# Mutating a nanobody against a Microvirus nonstructural protein

The target is a Microvirus nonstructural protein, possibly a single domain of it: MNIYALKDEQASCWLPGTFMAPNDDTAMRSVSELALQQPNIPPFKYPDVFRIYKVGTFDEMHGFDFEQPLFVGTVEAVLDMALRRRKEYRAHFLETIQNANDADKEQKK

The starting binder is a nanobody of 113 residues: DVQLQASGGGSVQAGGSLRLSCVASQNIDRNFAPGWYRQVPGSQRERVALIFRDYTTYAGSVEGRFTISRDNAKNSIYLQMNNLKPEDSAVYYCRAVGPNEYWGQGTQVTVSS

Predicted starting complex, target first:
């Protein structure tokens, strides 16, 4: 398991708390899901100044191993990526519904 | 520090194409979010395109016409601009955002009717 944290690079201070994910992609997804649930907390009000870092690892044999922070991405970039994925999913979903409606109309002829 | 050099601007007729290039002084990590921004005098700088982990995002006004790409072997980021319109006339800046933020110098794009 990897350990992640958020840092405000404008204030040069860490947001309190950490979270775990098995990889960077899962960590980024967790951040984007939290933004949907809590859009008014600082990382999502000011996504251009907050960064996501991997700060260590955890395993059951060795416990927590905190390391020099490794940059994963900006909150802004992660939210933009999540929005792009949603637009692509929504467009595919609407096309699927339109195709089903066209088939229903054809069948009723 | 990463230094960015933007080039490829110029004058073109509406409907034409231009390709902007941005060369970085060192390899840009895949976790950095390189992008292109533009500014018309008297207005705020606006984001045109961003690339992050193979995902690209675009301003609505340029979607379908502009394509951002990167070439890690050349430490370069590109903006292919097709079907240019007079409203695309601006100074274009490349940006790379990691732990720190880096900006290139602007390159002028002028699209005449």
């Amino acid at each position: 398991m990897n350990i992640y944290a958020l840092k405000d690079e404008q204030a040069s201070c860490w947001l309190p708390g950490t979270f775990m994910a098995p990889n960077d992609d899962t960590a980024m997804r967790s951040v984007s899901e939290l933004a949907l649930q809590q859009p008014n907390i600082p990382p999502f009000k000011y996504p251009d100044v907050f960064r996501i870092y991997k700060v260590g690892t955890f395993d059951e044999m060795h416990g927590f191993d905190f390391e020099q922070p490794l940059f994963v991405g900006t909150v802004e970039a992660v939210l933009d990526m999540a929005l792009r994925r949603r637009k692509e999913y929504r467009a595919h979903f609407l096309e699927t519904i339109q195709n089903a409606n066209d088939a229903d109309k054809e069948q009723k002829k | 520090d990463v230094q960015l050099q933007a080039s490829g601007g110029g004058s073109v007729q509406a409907g034409g194409s231009l390709r902007l290039s941005c060369v970085a002084s060192q390899n840009i990590d895949r976790n950095f979010a390189p992008g292109w921004y533009r500014q018309v005098p008297g207005s705020q700088r606006e984001r045109v395109a961003l690339i992050f982990r193979d995902y690209t995002t675009y301003a609505g006004s340029v979607e379908g016409r502009f394509t951002i790409s990167r070439d890690n072997a050349k430490n370069s980021i590109y903006l292919q601009m097709n079907n240019l319109k007079p409203e695309d006339s601006a100074v274009y800046y490349c940006r790379a955002v990691g732990p720190n933020e880096y900006w290139g110098q602007g390159t002028q794009v002028t699209v005449s009717s």

Numbering runs sequentially along each chain, without an antibody scheme. All structures and binding outcomes here are computational estimates, and none has been measured.

The target site combines strands, carrying Arg51, Tyr53 and Phe71 through Thr74, with helices carrying Met28, Ala77, Val78, Met81 and several charged residues. The nanobody's CDR1 and CDR3 loops meet the strands, while CDR2 lies mainly against the helices. Salt bridges reach the target's Asp24, Glu76, Asp80 and Arg84.

Each variant is compared with the parent sequence, the best design up to that point. All mutations are in the binder.

## T56S/P99L

T56S/P99L is predicted to impair binding severely. In the parent, the backbone of CDR2's Thr56 hydrogen-bonds to target Arg84, and CDR3's Pro99 rests on target Phe71. The variant has no reliable docked arrangement. Losing proline's rigid ring may loosen CDR3, but the two mutations cannot be judged separately.

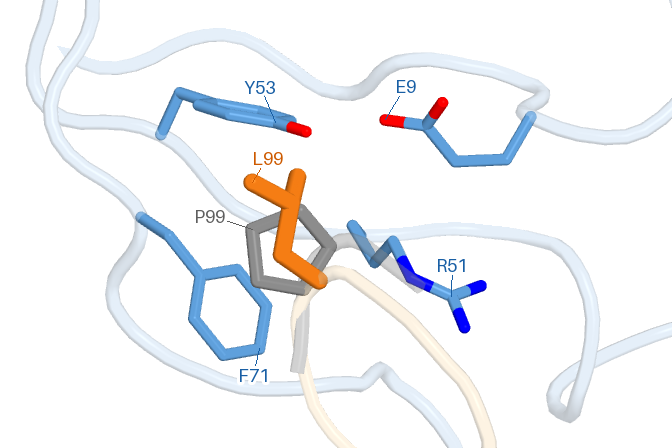
P99L beside target Glu9, Arg51, Tyr53 and Phe71, with the old side chain gray, the new one orange and target residues blue. The close-ups each come from a single predicted structure, whose polar contacts are dashed; a bond that most other predictions lack is treated as absent in the text.

## D29P/D54G

With D29P/D54G, computed binding goes up. Neither position, in CDR1 and CDR2 respectively, touches the target consistently before or after. Elsewhere, binder Arg53 gains a hydrogen bond to the target's Val72 backbone and Pro99 gains one to target Arg51, while binder Asn31 stops packing on Val72. Proline restricts a backbone and glycine frees it, so the loops may settle differently. This variant becomes the parent.

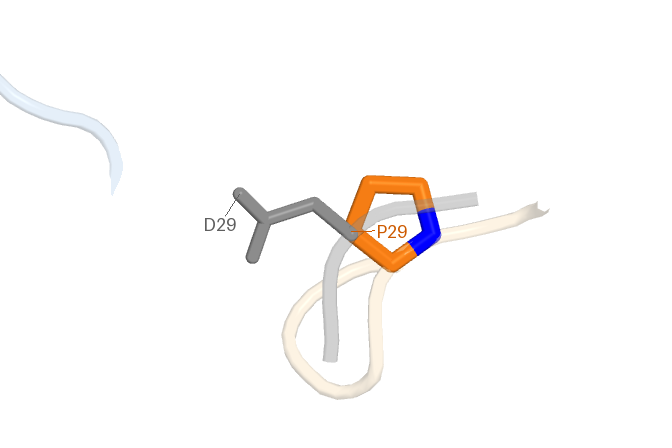
D29P, with no target residue near enough to draw.

## F52W

F52W is expected to hurt considerably. CDR2's Phe52 sits in a nonpolar patch formed by target Met28, Gly73, Ala77, Val78 and Met81. Tryptophan keeps four of these partners but loses Gly73, and binder Pro99 loses its bond to target Arg51. The larger ring probably fits poorly and shifts the nanobody, so Phe52 stays.

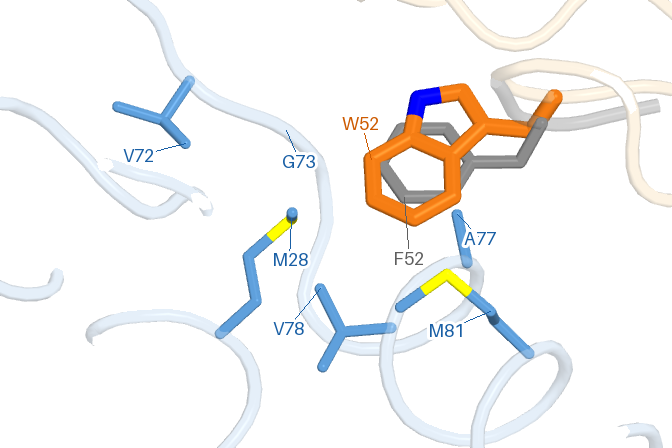
F52W among target Met28, Val72, Gly73, Ala77, Val78 and Met81.

## F32W

Predicted binding is stronger with F32W. Both the old and the new ring at this CDR1 position lie against target Phe71. No new partner explains the gain, though tryptophan's broader face may cover Phe71 better. The same substitution can thus suit one aromatic site and not another. Trp32 is carried forward.

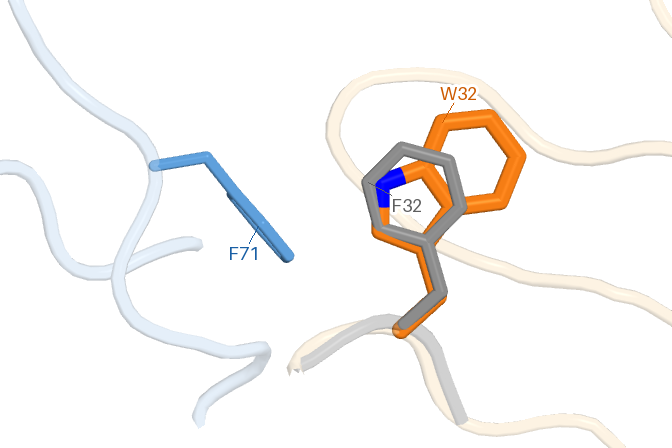
F32W next to target Phe71.

## V97T

V97T leaves computed binding essentially unchanged. CDR3's Val97 packs against target Thr74, and threonine does likewise. Both side chains are small and branched, suggesting that this spot accepts a hydroxyl when the shape is preserved. The parent keeps valine.

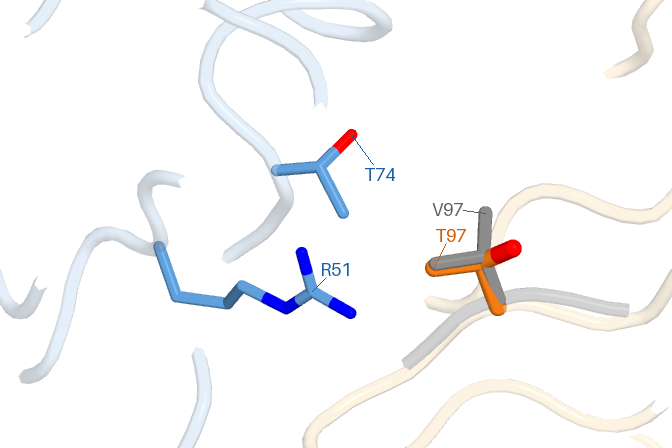
V97T near target Arg51 and Thr74.

## L50H/G98M

L50H/G98M is predicted to destabilize the complex substantially. In CDR2, His50 retains leucine's contact with target Ala77 and adds packing and a hydrogen bond to Asp80. In CDR3, however, Met98 loses glycine's backbone bond to target Arg51 and only grazes Phe71.

Binder Pro99 now packs on Arg51, but Asn31 no longer packs on Phe71, and binder Arg95 loses its salt bridge to target Glu76. A side chain at 98 may distort the loop, although His50 could share the blame.

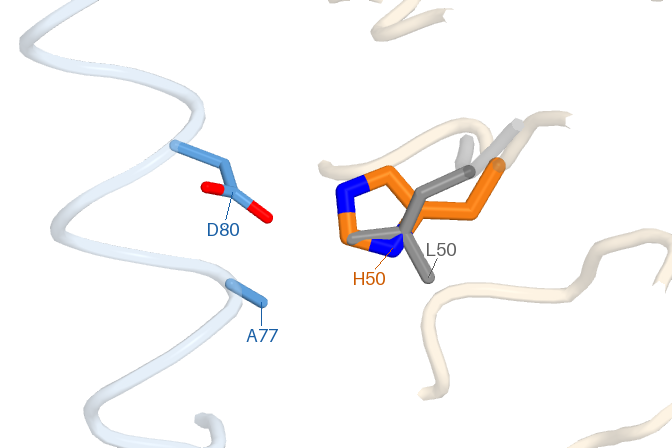
L50H beside target Ala77 and Asp80.

## N31Y/R53D

Computed binding drops sharply with N31Y/R53D. In the parent, Asn31 packs on target Phe71 and hydrogen-bonds to its backbone, while Arg53 lies on target Met28 and bonds to the Val72 backbone. The variant cannot be placed with confidence. Tyrosine may be too bulky, and aspartate puts a negative charge near the target's Asp24 and Asp25, so either could be responsible.

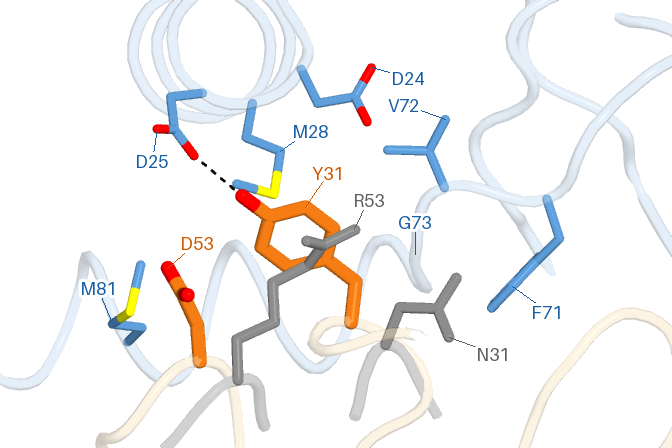
N31Y/R53D with target Asp24, Asp25, Met28, Phe71, Val72, Gly73 and Met81.

## T57G/N100D

T57G/N100D is predicted to improve binding. Glycine gives up most of Thr57's packing on target Asp80. In CDR3, Asn100 only brushes target Arg51, and its replacement sits near the like charge of target Glu9. Neither change looks helpful locally.

However, binder Tyr55 now packs on Asp80 and hydrogen-bonds to both its side chain and backbone. It leaves target Arg85, and binder Leu50 leaves target Ala77. Removing the threonine side chain may make room for this rearrangement, but neither mutation is tested alone. Both enter the parent sequence.

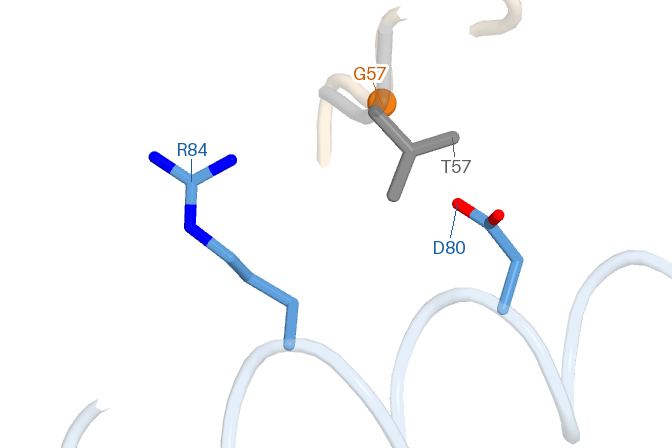
T57G near target Asp80 and Arg84.

## F52Y/V97L

Predicted binding is much weaker for F52Y/V97L. Tyr52 keeps all of phenylalanine's partners and adds a hydrogen bond to the target's Val72 backbone. Leu97 keeps target Thr74 and also reaches Arg51. These added contacts do not explain the loss. A hydroxyl in a nonpolar patch, or extra bulk in CDR3, may cost more than it returns.

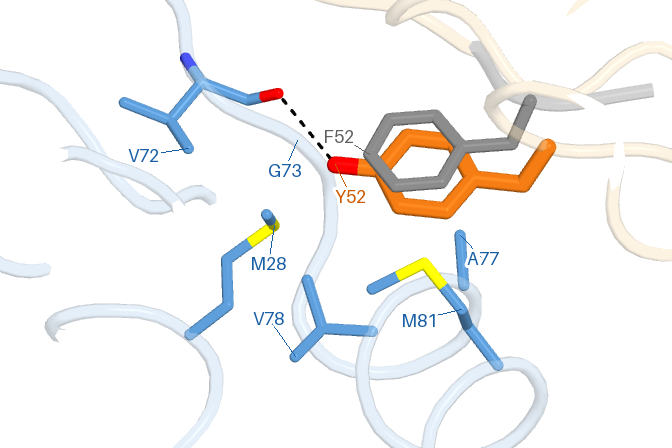
F52Y among target Met28, Val72, Gly73, Ala77, Val78 and Met81.

## R95K

R95K makes little difference to predicted binding. Arg95 in CDR3 forms a salt bridge with target Glu76, whereas the shorter lysine makes no lasting contact. The bridge therefore seems dispensable, at least while the positive charge remains. Arginine is retained.

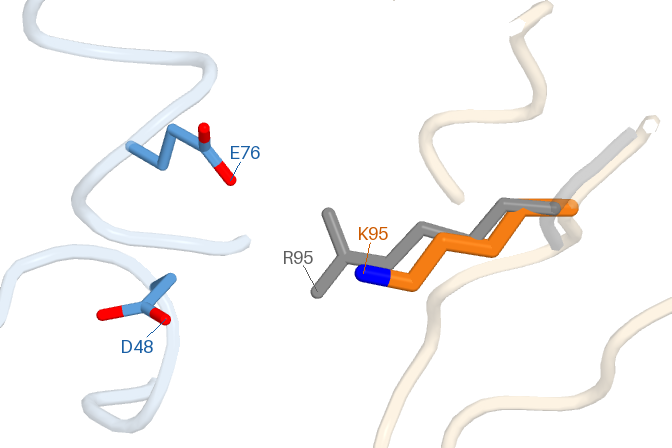
R95K near target Asp48 and Glu76.

## W32F/Y55M

W32F/Y55M is expected to hurt badly. It undoes the earlier gain at target Phe71 and removes Tyr55, which bonds to target Asp80 and packs on Asp80, Met81 and Arg84. No dependable pose emerges. Earlier designs dock with Phe32, which casts suspicion on Met55: it has neither the ring nor the hydroxyl of tyrosine.

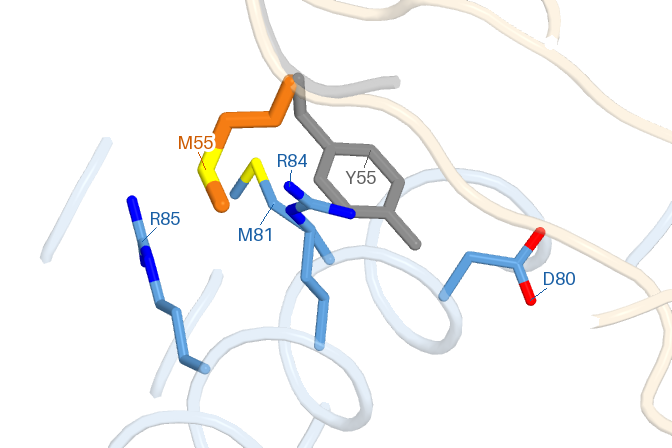
Y55M with target Asp80, Met81, Arg84 and Arg85.

## N31D/R95I

For N31D/R95I, computed binding goes down steeply. Asp31 loses asparagine's bond to the target's Phe71 backbone and only skims Phe71, Val72 and Gly73. Ile95 loses the bridge to target Glu76, and binder Tyr55 moves from target Asp80 back to Arg85. Aspartate cannot donate a hydrogen bond as an amide does, which may matter here. Isoleucine could also contribute, since unlike lysine it removes the positive charge.

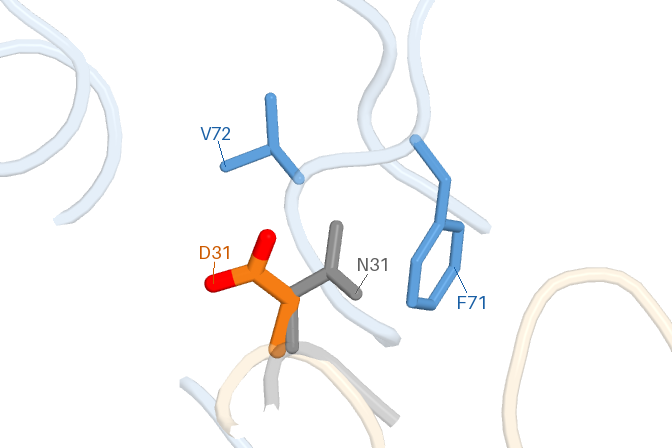
N31D beside target Phe71 and Val72.

## V97W/G98I

V97W/G98I is predicted to destabilize the complex greatly. The parent's Val97 touches target Thr74, and the Gly98 backbone bonds to target Arg51. With two bulky replacements, the nanobody finds no convincing position. This stretch of CDR3 probably runs too close to the target to accommodate them.

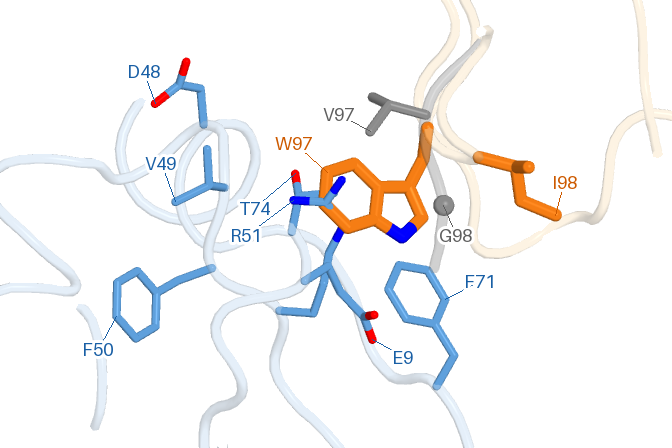
V97W/G98I laid onto the parent's pose, with target Glu9, Asp48, Val49, Phe50, Arg51, Phe71 and Thr74.

## E101D

With E101D, predicted binding stays about level. Glu101 in CDR3 has no stable target partner, and aspartate makes only a glancing contact with target Arg51. Binder Pro99 loses its bond to Arg51 without evident cost, so that bond alone seems not to be decisive. The parent is unchanged.

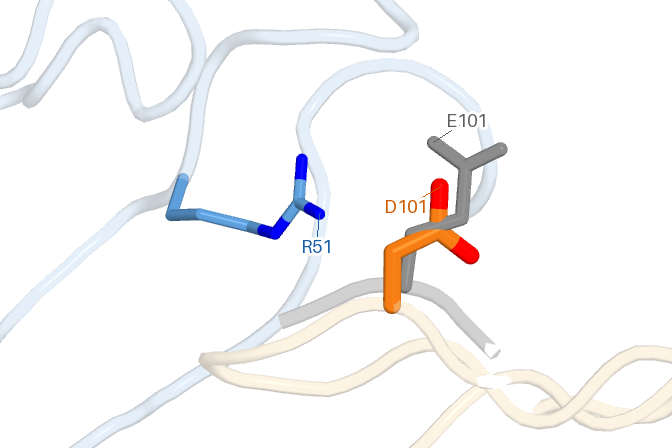
E101D near target Arg51.

## F52Y/R53N

F52Y/R53N is predicted to impair binding heavily. Tyr52 again keeps its packing and bonds to the target's Val72 backbone, but Asn53 loses arginine's contacts with Met28 and Val72. Binder Asn31 gains a bond to Val72, framework Arg47 loses its bridge to target Glu76, and Tyr55 trades its bonds to target Asp80 for Arg85. Asparagine is probably too short to replace arginine, though Tyr52 may also contribute.

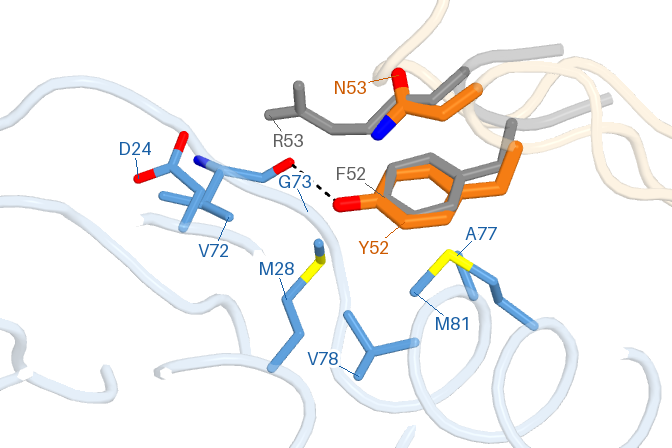
F52Y/R53N with target Asp24, Met28, Val72, Gly73, Ala77, Val78 and Met81.

## R53E/P99K

Predicted binding is far weaker with R53E/P99K. Glu53 loses arginine's hold on target Met28 and Val72. Lys99 packs on the target's Tyr53 and Phe71 but lacks proline's backbone bond to Arg51. Binder Asp100 no longer sits close to target Glu9, yet that does not rescue the variant. Charge reversal near target Asp24 and a more flexible CDR3 are both plausible causes.

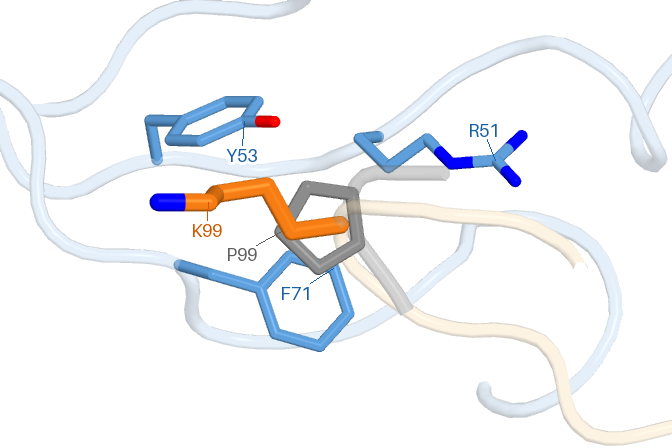
P99K beside target Arg51, Tyr53 and Phe71.

## The resulting design

The best design carries D29P/F32W/D54G/T57G/N100D. Its predicted binding is much stronger than that of the starting nanobody, and its interface is modelled with confidence.

Its sequence is: DVQLQASGGGSVQAGGSLRLSCVASQNIPRNWAPGWYRQVPGSQRERVALIFRGYTGYAGSVEGRFTISRDNAKNSIYLQMNNLKPEDSAVYYCRAVGPDEYWGQGTQVTVSS

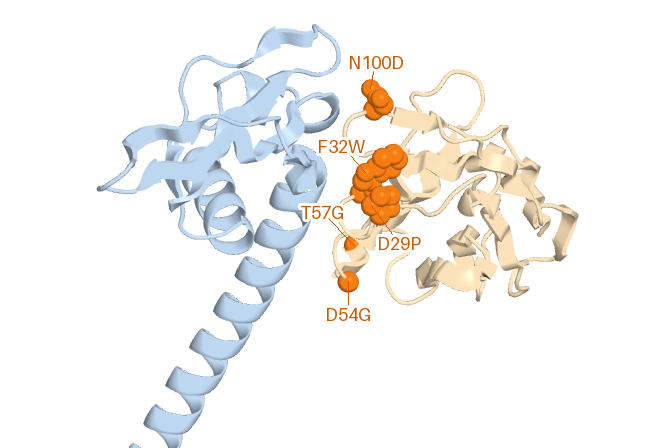
The final complex, with the target pale blue, the binder pale orange and the mutated side chains as orange spheres.

## What this target wants from a binder

The predictions favor three well-fitted aromatic side chains: Phe52 in the target's Met28/Ala77/Val78/Met81 patch, Trp32 against target Phe71, and Tyr55 bonding to target Asp80. Single mutations support tryptophan at 32 and argue against it at 52.

Around these, they favor an amide at binder position 31 and a long, positive side chain at 53, both bonding to the target's strand backbone. CDR3 fares best with a small branched residue at 97, followed by Gly98 and Pro99. This evidence comes mostly from paired mutations, as does the support for Pro29, Gly54, Gly57 and Asp100, which may act indirectly.

Framework Arg47 and Glu63 complement the target's helical charges, though neither is mutated here, and conservative changes at binder positions 95 and 101 appear neutral. The predictions argue for avoiding larger rings at 52, bulk at 97 and 98, and acidic residues at 31 or 53, even when a mutation offers an extra contact.